Designing a minibinder against a cyanobacterial ferredoxin-type protein

The target is a 2Fe-2S ferredoxin-type domain-containing protein from Cyanobacteriota.

Target sequence: MTVKVQFLPHSITIEAQPGELILEVAQKAGVFIPTGCLMGSCHACEVELGEGNPVCSCIKVIPAGSDFLNIYVYSDPVW

Starting binder sequence: PPIYRVRLIAIKEDGTEEVIDLPLREGESERRRFRLKKGRSVVVFVKVIDGEIKIQVQDREGRKADVTFTSPEATVDVNELAERAANQ

Predicted complex (target, then binder):
């Protein structure tokens, strides 16, 4: 069963499978997520799912049980 | 090397006040997440660049507000900055 994933604020939608790594889904969609440690300890890759649940996109997978998921991405400032 | 001190003050969704004190050196950065009233989620980014404290808030809609402090100490009302971002 596919999950329709919308990355915000980019407004980019891609279909994904439960169990796919969120970071890899973002890469397939052309959505840049900053990375650091790739082990879930540095918060650089942190995104928010649905109702605001923060997760590390480098270790968390697309959850099962829903056919739609918003993923909110914050960008490193350009100063 | 000089130490810069940034204080972030937020009234959270549950009505409680959160105060975070961030010591930084030149070139260092920090980020902190807040859940504010009305279920608003924001991330506050802080960086010291060329002796100035740079602060940006971002919300879930990609709206942003910036402030710069030229002193080694800064106090930021996160709720006010988040409202500024929302009024973009």
């Amino acid at each position: 069963m596919t999950v329709k994933v919308q990355f915000l604020p980019h407004s980019i939608t891609i279909e994904a499978q439960p169990g796919e790594l969120i970071l890899e889904v973002a890469q397939k969609a052309g959505v840049f997520i900053p990375t650091g440690c790739l082990m879930g300890s540095c918060h650089a890759c942190e995104v928010e799912l649905g109702e605001g649940n923060p997760v590390c996109s480098c270790i968390k997978v697309i959850p099962a049980g829903s056919d739609f998921l918003n993923i909110y991405v914050y960008s490193d400032p350009v100063w | 090397p000089p130490i810069y001190r940034v204080r972030l003050i937020a009234i959270k969704e549950d009505g409680t006040e959160e105060v975070i004190d961030l010591p930084l050196r030149e070139g260092e950065s920090e980020r902190r997440r807040f859940r504010l009233k009305k279920g608003r989620s924001v991330v506050v980014f802080v960086k010291v660049i060329d002796g100035e404290i740079k602060i940006q808030v971002q919300d879930r809609e990609g709206r942003k507000a910036d402030v710069t402090f030229t002193s080694p100490e800064a106090t930021v009302d996160v709720n006010e900055l988040a409202e500024r971002a929302a009024n973009q």

Every structure and binding outcome described here comes from computation rather than experiment.

1. Q: The starting binder is the reference, the best design so far. What does Q58→T, in its strand 5, do? A: It is predicted to impair binding. Glutamine hydrogen-bonds to the backbone of target S75, whereas threonine rests against target Y74. The shorter side chain probably cannot reach that backbone, and new contacts elsewhere, including a hydrogen bond from binder K64 to S75, do not compensate.

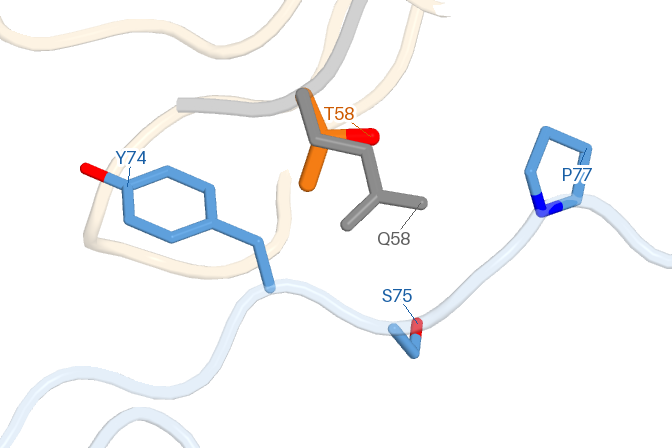
Q58→T beside target Y74, S75 and P77, with the old side chain gray, the new one orange and target residues blue. The close-ups each come from a single predicted structure, whose polar contacts are dashed; the text follows the consensus of the predictions, so the two can differ.

2. Q: How does R60→K, in a binder loop, fare? A: The design is predicted to bind more weakly. Lysine keeps arginine's salt bridge to target E48 and packing against Y72, and adds a bridge to E51, but loses the hydrogen bond to the target's G50 backbone. Charge alone seems insufficient; arginine's broad guanidinium group may be better at engaging acid and backbone together.

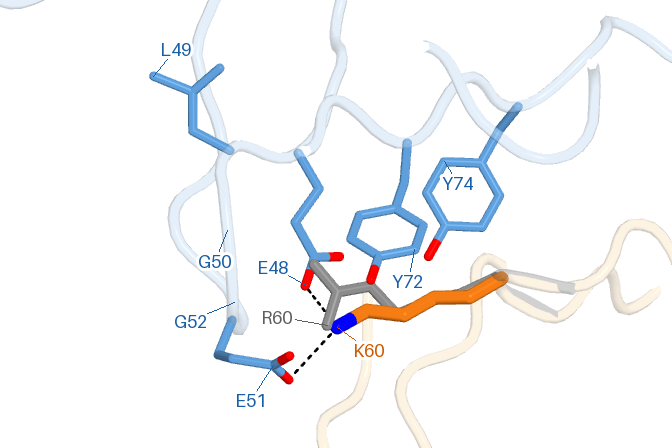
R60→K among target E48, G50, E51 and Y72.

3. Q: What comes of F45→I/R60→K/D77→L, in binder strand 4, the loop and strand 7? A: The modelled interface deteriorates sharply, with no reliable placement of the binder. In the reference, F45 lies against target P77, while D77 has no consistent partner. R60→K is already unfavorable alone, and removing the aromatic ring may add to the cost, but the shares cannot be separated.

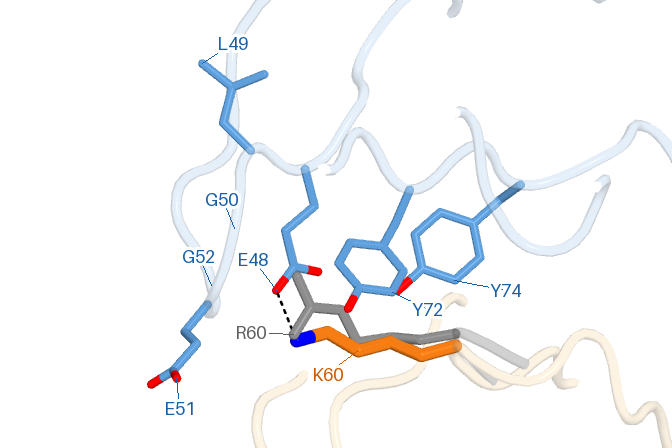
R60→K with target E48, G50, E51 and Y72.

4. Q: What is the effect of S41→T, in binder strand 4? A: Predicted binding is about the same, and the reference stays. Serine and threonine each only graze target E48 and Y74, so the extra methyl group seems to have little to do. Binder R31 loses its salt bridge to target D76 without evident cost.

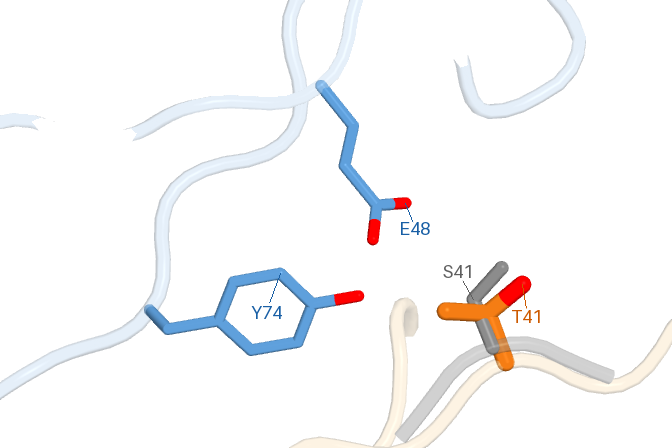
S41→T near target E48 and Y74.

5. Q: What happens with R33→A, in binder strand 3? A: This change is predicted to diminish binding. Arginine forms salt bridges with target E46 and E48 and lies against E48 and P54; alanine makes no lasting contact. Removing a long, positive side chain from this acidic patch is the likely cause.

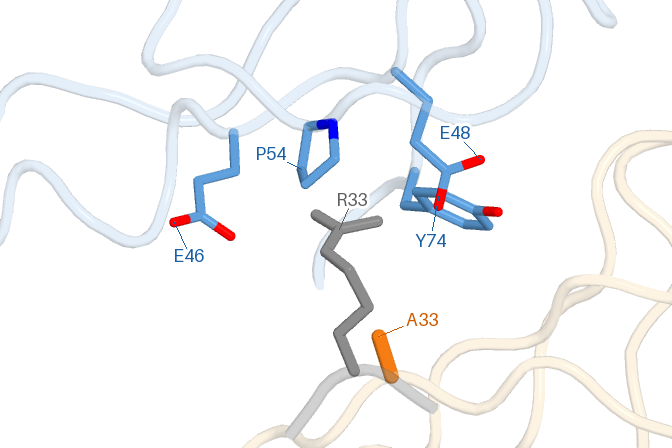
R33→A opposite target E46, E48 and P54.

6. Q: How does R35→N/Q58→W/D66→I, in binder strands 3, 5 and 6, turn out? A: The design is predicted to bind far more weakly, and its bound arrangement is uncertain. In the reference, R35 and Q58 hydrogen-bond to the target backbone at E51 and S75 respectively, while D66 skims target W79. Losing those bonds or accommodating a bulky tryptophan could be responsible, but no change is isolated.

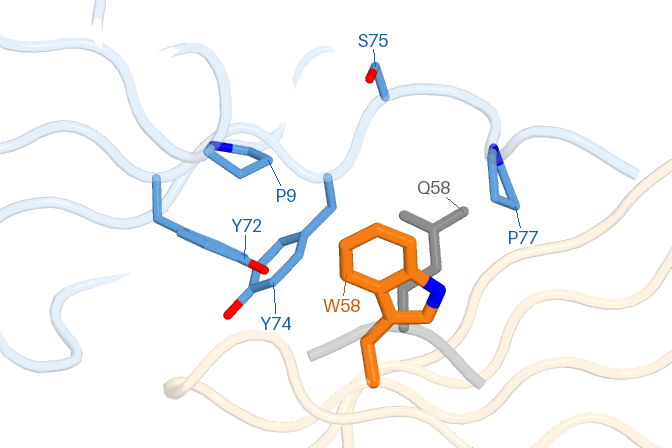
Q58→W near target Y72, Y74, S75 and P77.

7. Q: What does S41→T/Q58→E/R60→K do, across binder strands 4 and 5 and the loop? A: It is predicted to impair binding severely, leaving no dependable model of the complex. Alone, S41→T is roughly neutral and R60→K less damaging. Glutamate may deepen the loss because it cannot donate glutamine's hydrogen bond to the target's S75 backbone and brings negative charge toward an acidic surface.

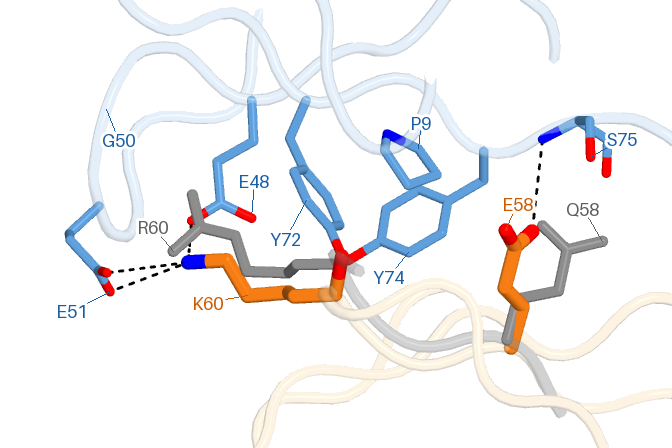
Q58→E/R60→K with target E48, G50, Y72 and S75.

8. Q: How does R33→Q, in binder strand 3, compare with the reference? A: The modelled interface deteriorates. Glutamine still touches target E48 and hydrogen-bonds to it, but arginine's salt bridges and its contact with target P54 disappear, as does the bridge from binder R31 to target D76. A neutral polar group appears to be an incomplete substitute for the charge.

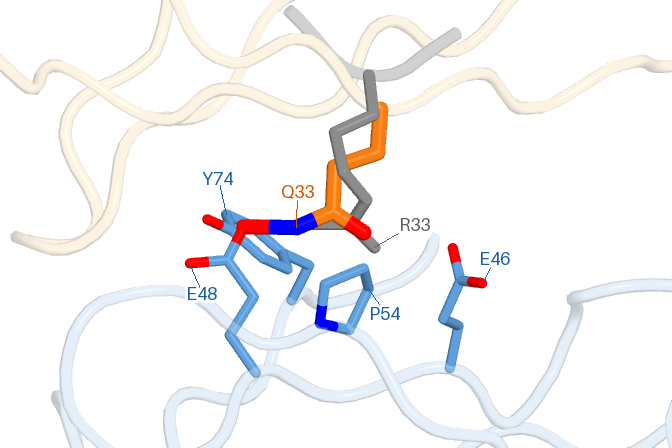
R33→Q beside target E46, E48 and P54.

9. Q: What follows from R31→Y/R35→N/R60→V, in binder strand 3 and the loop? A: These changes are predicted to diminish binding greatly, and no trustworthy docking emerges. In the reference, R31 pairs with target D76, R35 with the E51 backbone and R60 with E48. Stripping so much positive charge probably spoils the match to the acidic target, though individual costs are unresolved.

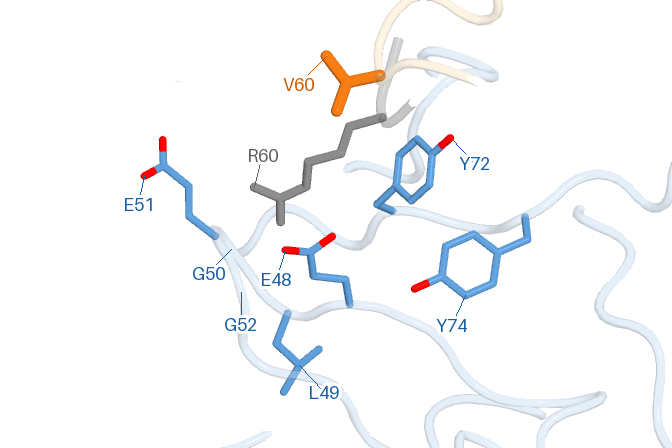
R60→V near target E48, G50 and Y72.

10. Q: What about K54→Q, in binder strand 5? A: The modelled interface holds roughly steady, and the change is not kept. Glutamine lies against target W79 as lysine does, and binder F45 now touches that ring too. This contact apparently does not require a positive charge.

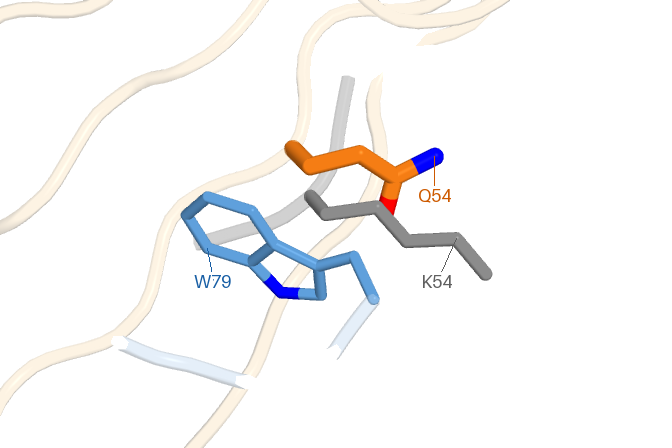
K54→Q beside target W79.

11. Q: What does R60→D do in the binder loop? A: It is predicted to impair binding drastically, and the binder cannot be placed with confidence. Arginine's links to target E48, G50 and Y72 draw on its length, charge and hydrogen-bond donors. Aspartate is short and negative, and target E48 and E51 probably repel it.

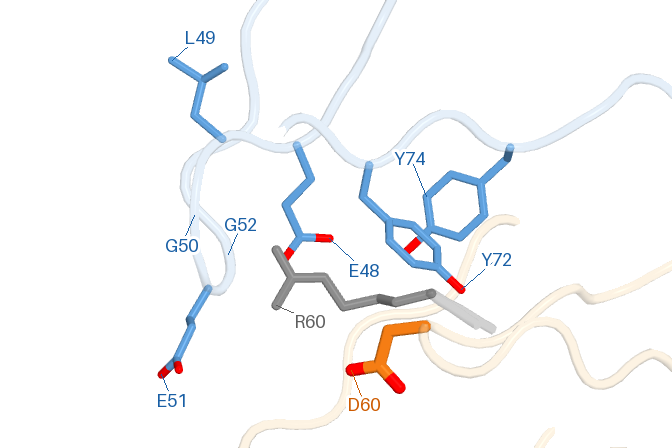
R60→D among target E48, G50, E51 and Y72.

12. Q: How does R33→S/F45→Y/E61→K, in binder strands 3 and 4 and the loop, fare? A: Predicted binding is little changed, so the reference stands. Serine gives up arginine's salt bridges, but binder R31 switches from target D76 to E46. Tyrosine extends the packing from target P77 to D76 and W79, while binder residue 61 still only brushes target P9. These gains may offset the loss of R33, although no change is tested alone.

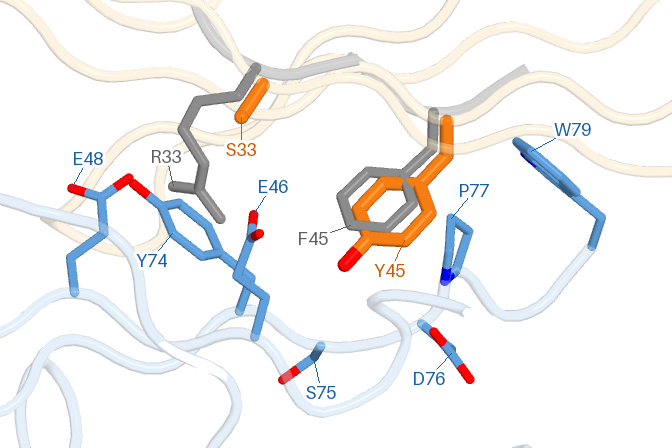
R33→S/F45→Y with target E46, E48, D76, P77 and W79.

13. Q: What comes of K54→F/E61→Y/A65→V, in binder strand 5, the loop and strand 6? A: The combination is predicted to boost binding and becomes the reference. Phenylalanine replaces lysine against target W79, and tyrosine settles against target Y72, where glutamate only skirted P9. Binder residue 65 has no steady partner either way, and the backbone of binder S41 gains a hydrogen bond to target Y74. Aromatic packing plausibly helps, but the credit belongs to the set.

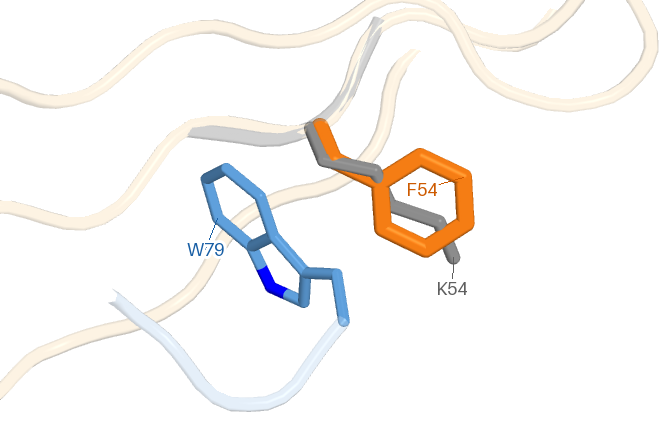
K54→F beside target W79.

14. Q: What is the effect of R31→Y, in binder strand 3? A: The design is predicted to bind more weakly than the new reference. A salt bridge to target D76 gives way to packing against target H43, and binder S41 loses its backbone bond to target Y74. Since the D76 bridge vanishes harmlessly in design 4, the cost may lie in reduced positive charge or shifts elsewhere.

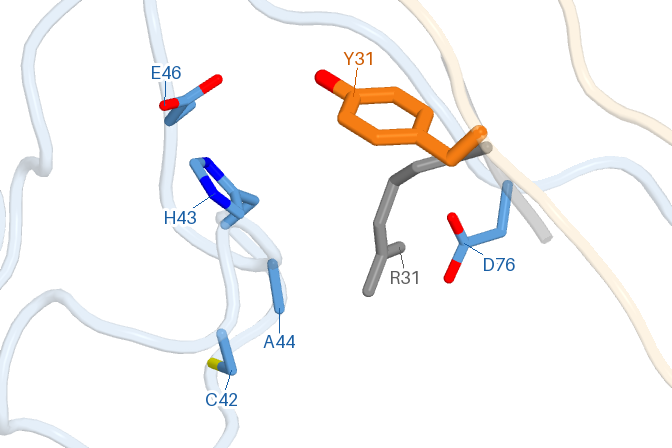
R31→Y near target H43, E46 and D76.

15. Q: What happens with I49→V, in binder strand 4? A: Predicted binding stays about level, and the reference keeps isoleucine. The smaller valine hardly reaches target W79, against which isoleucine rests, and binder D66 loses the hydrogen bond it makes to W79 in the reference. Binder F45 gains contact with target D76, which may compensate.

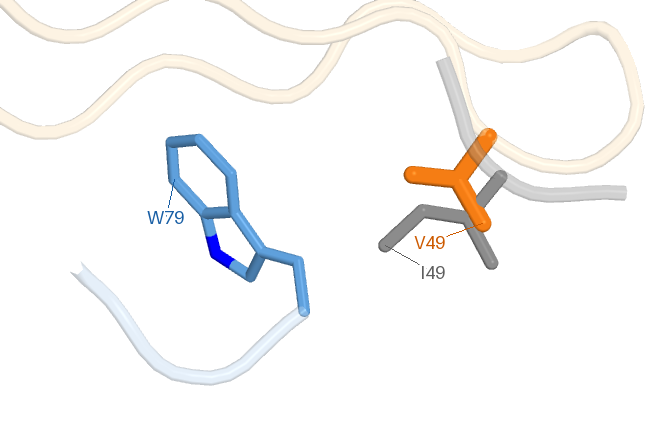
I49→V beside target W79.

16. Q: How does R33→L/F54→I/D66→V, in binder strands 3, 5 and 6, turn out? A: The modelled interface deteriorates severely, with no credible bound position. These aliphatic side chains cannot reproduce R33's salt bridges to target E46 and E48, F54's aromatic contact with target W79, or D66's hydrogen bond to that ring. Any of these losses may contribute.

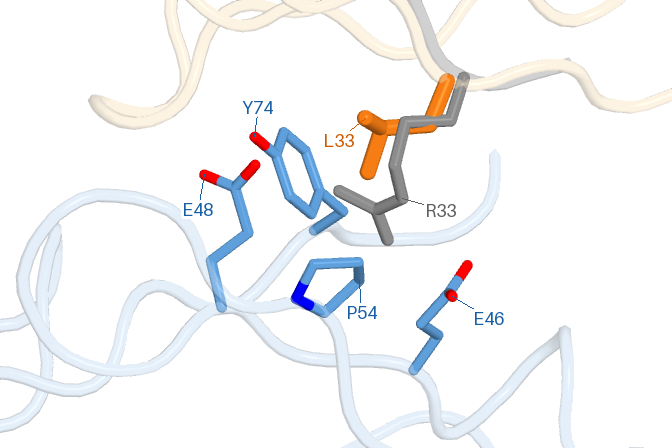
R33→L opposite target E46, E48 and P54.

17. Q: What follows from R60→E, in the binder loop? A: It is predicted to diminish binding steeply, leaving the complex poorly defined. Glutamate can replace neither arginine's salt bridge to target E48 nor its hydrogen bond to the G50 backbone. The longer acid fares much as aspartate does, which points to charge repulsion.

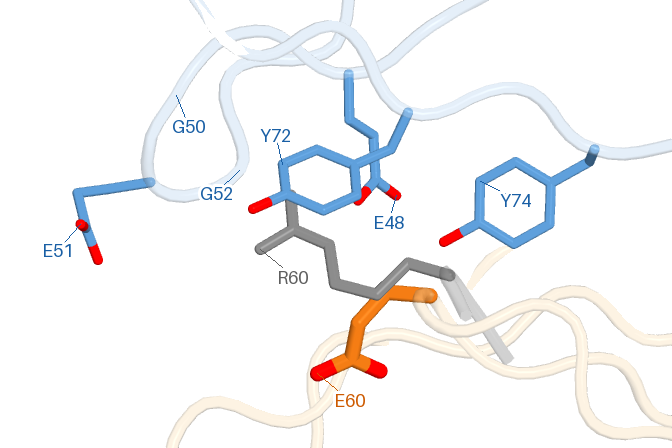
R60→E overlaid on the reference's pose, with target E48, G50, E51 and Y72.

18. Q: What does S41→R, in binder strand 4, do? A: It is predicted to improve binding, and this design becomes the reference. In place of serine's backbone bond to target Y74, arginine forms salt bridges with target E48 and E51, lies along E51 and hydrogen-bonds to the backbone of E51 and G52. Binder R33 and R35 gain hydrogen bonds to the target's E46 backbone and N53 respectively. Arginine's reach and charge probably engage an acidic loop that serine and threonine leave largely unused.

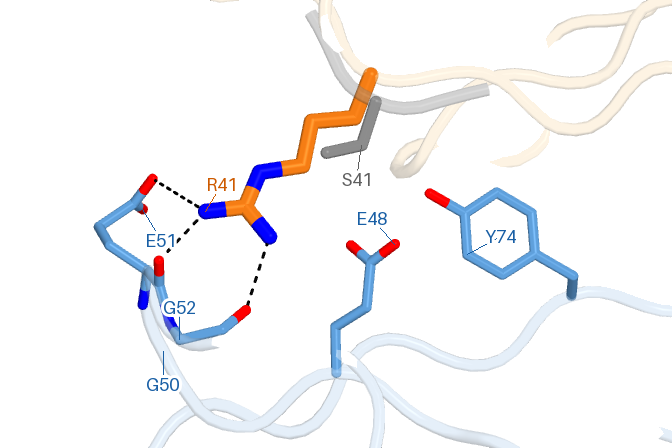
S41→R among target E48, E51, G52 and Y74.

The best design overall carries S41→R/K54→F/E61→Y/A65→V. Its interface is modelled with confidence, and it is predicted to bind far more tightly than the starting binder.

Final binder sequence: PPIYRVRLIAIKEDGTEEVIDLPLREGESERRRFRLKKGRRVVVFVKVIDGEIFIQVQDRYGRKVDVTFTSPEATVDVNELAERAANQ

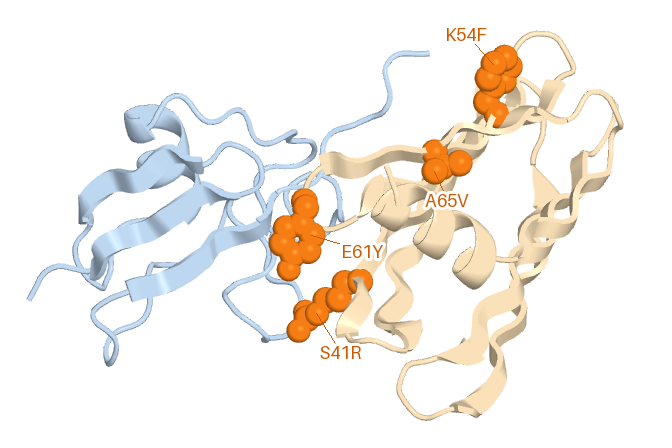
The final complex, with the target pale blue, the binder pale orange and side chains that differ from the start as orange spheres.

For the target's acidic stretch around E46, E48 and E51, the predictions favor arginines at binder positions 33, 41 and 60, where they combine salt bridges with backbone hydrogen bonds. Binder R31 adds positive charge near target D76, and R35 hydrogen-bonds to target G52 and N53. At binder position 58, glutamine is preferred, reaching the target's S75 backbone.

For the target's exposed rings, the predictions favor close packing: binder V43 against Y74, binder F45 and Q56 against P77 and W79, and binder K47, I49 and F54 around W79. Aromatics at binder positions 54 and 61 are supported only as part of a combination, and positions 49 and 54 tolerate modest substitutions. The predictions argue against acids or even lysine at 60, threonine at 58, uncompensated loss of arginine at 31 or 33, and removing several polar contacts at once.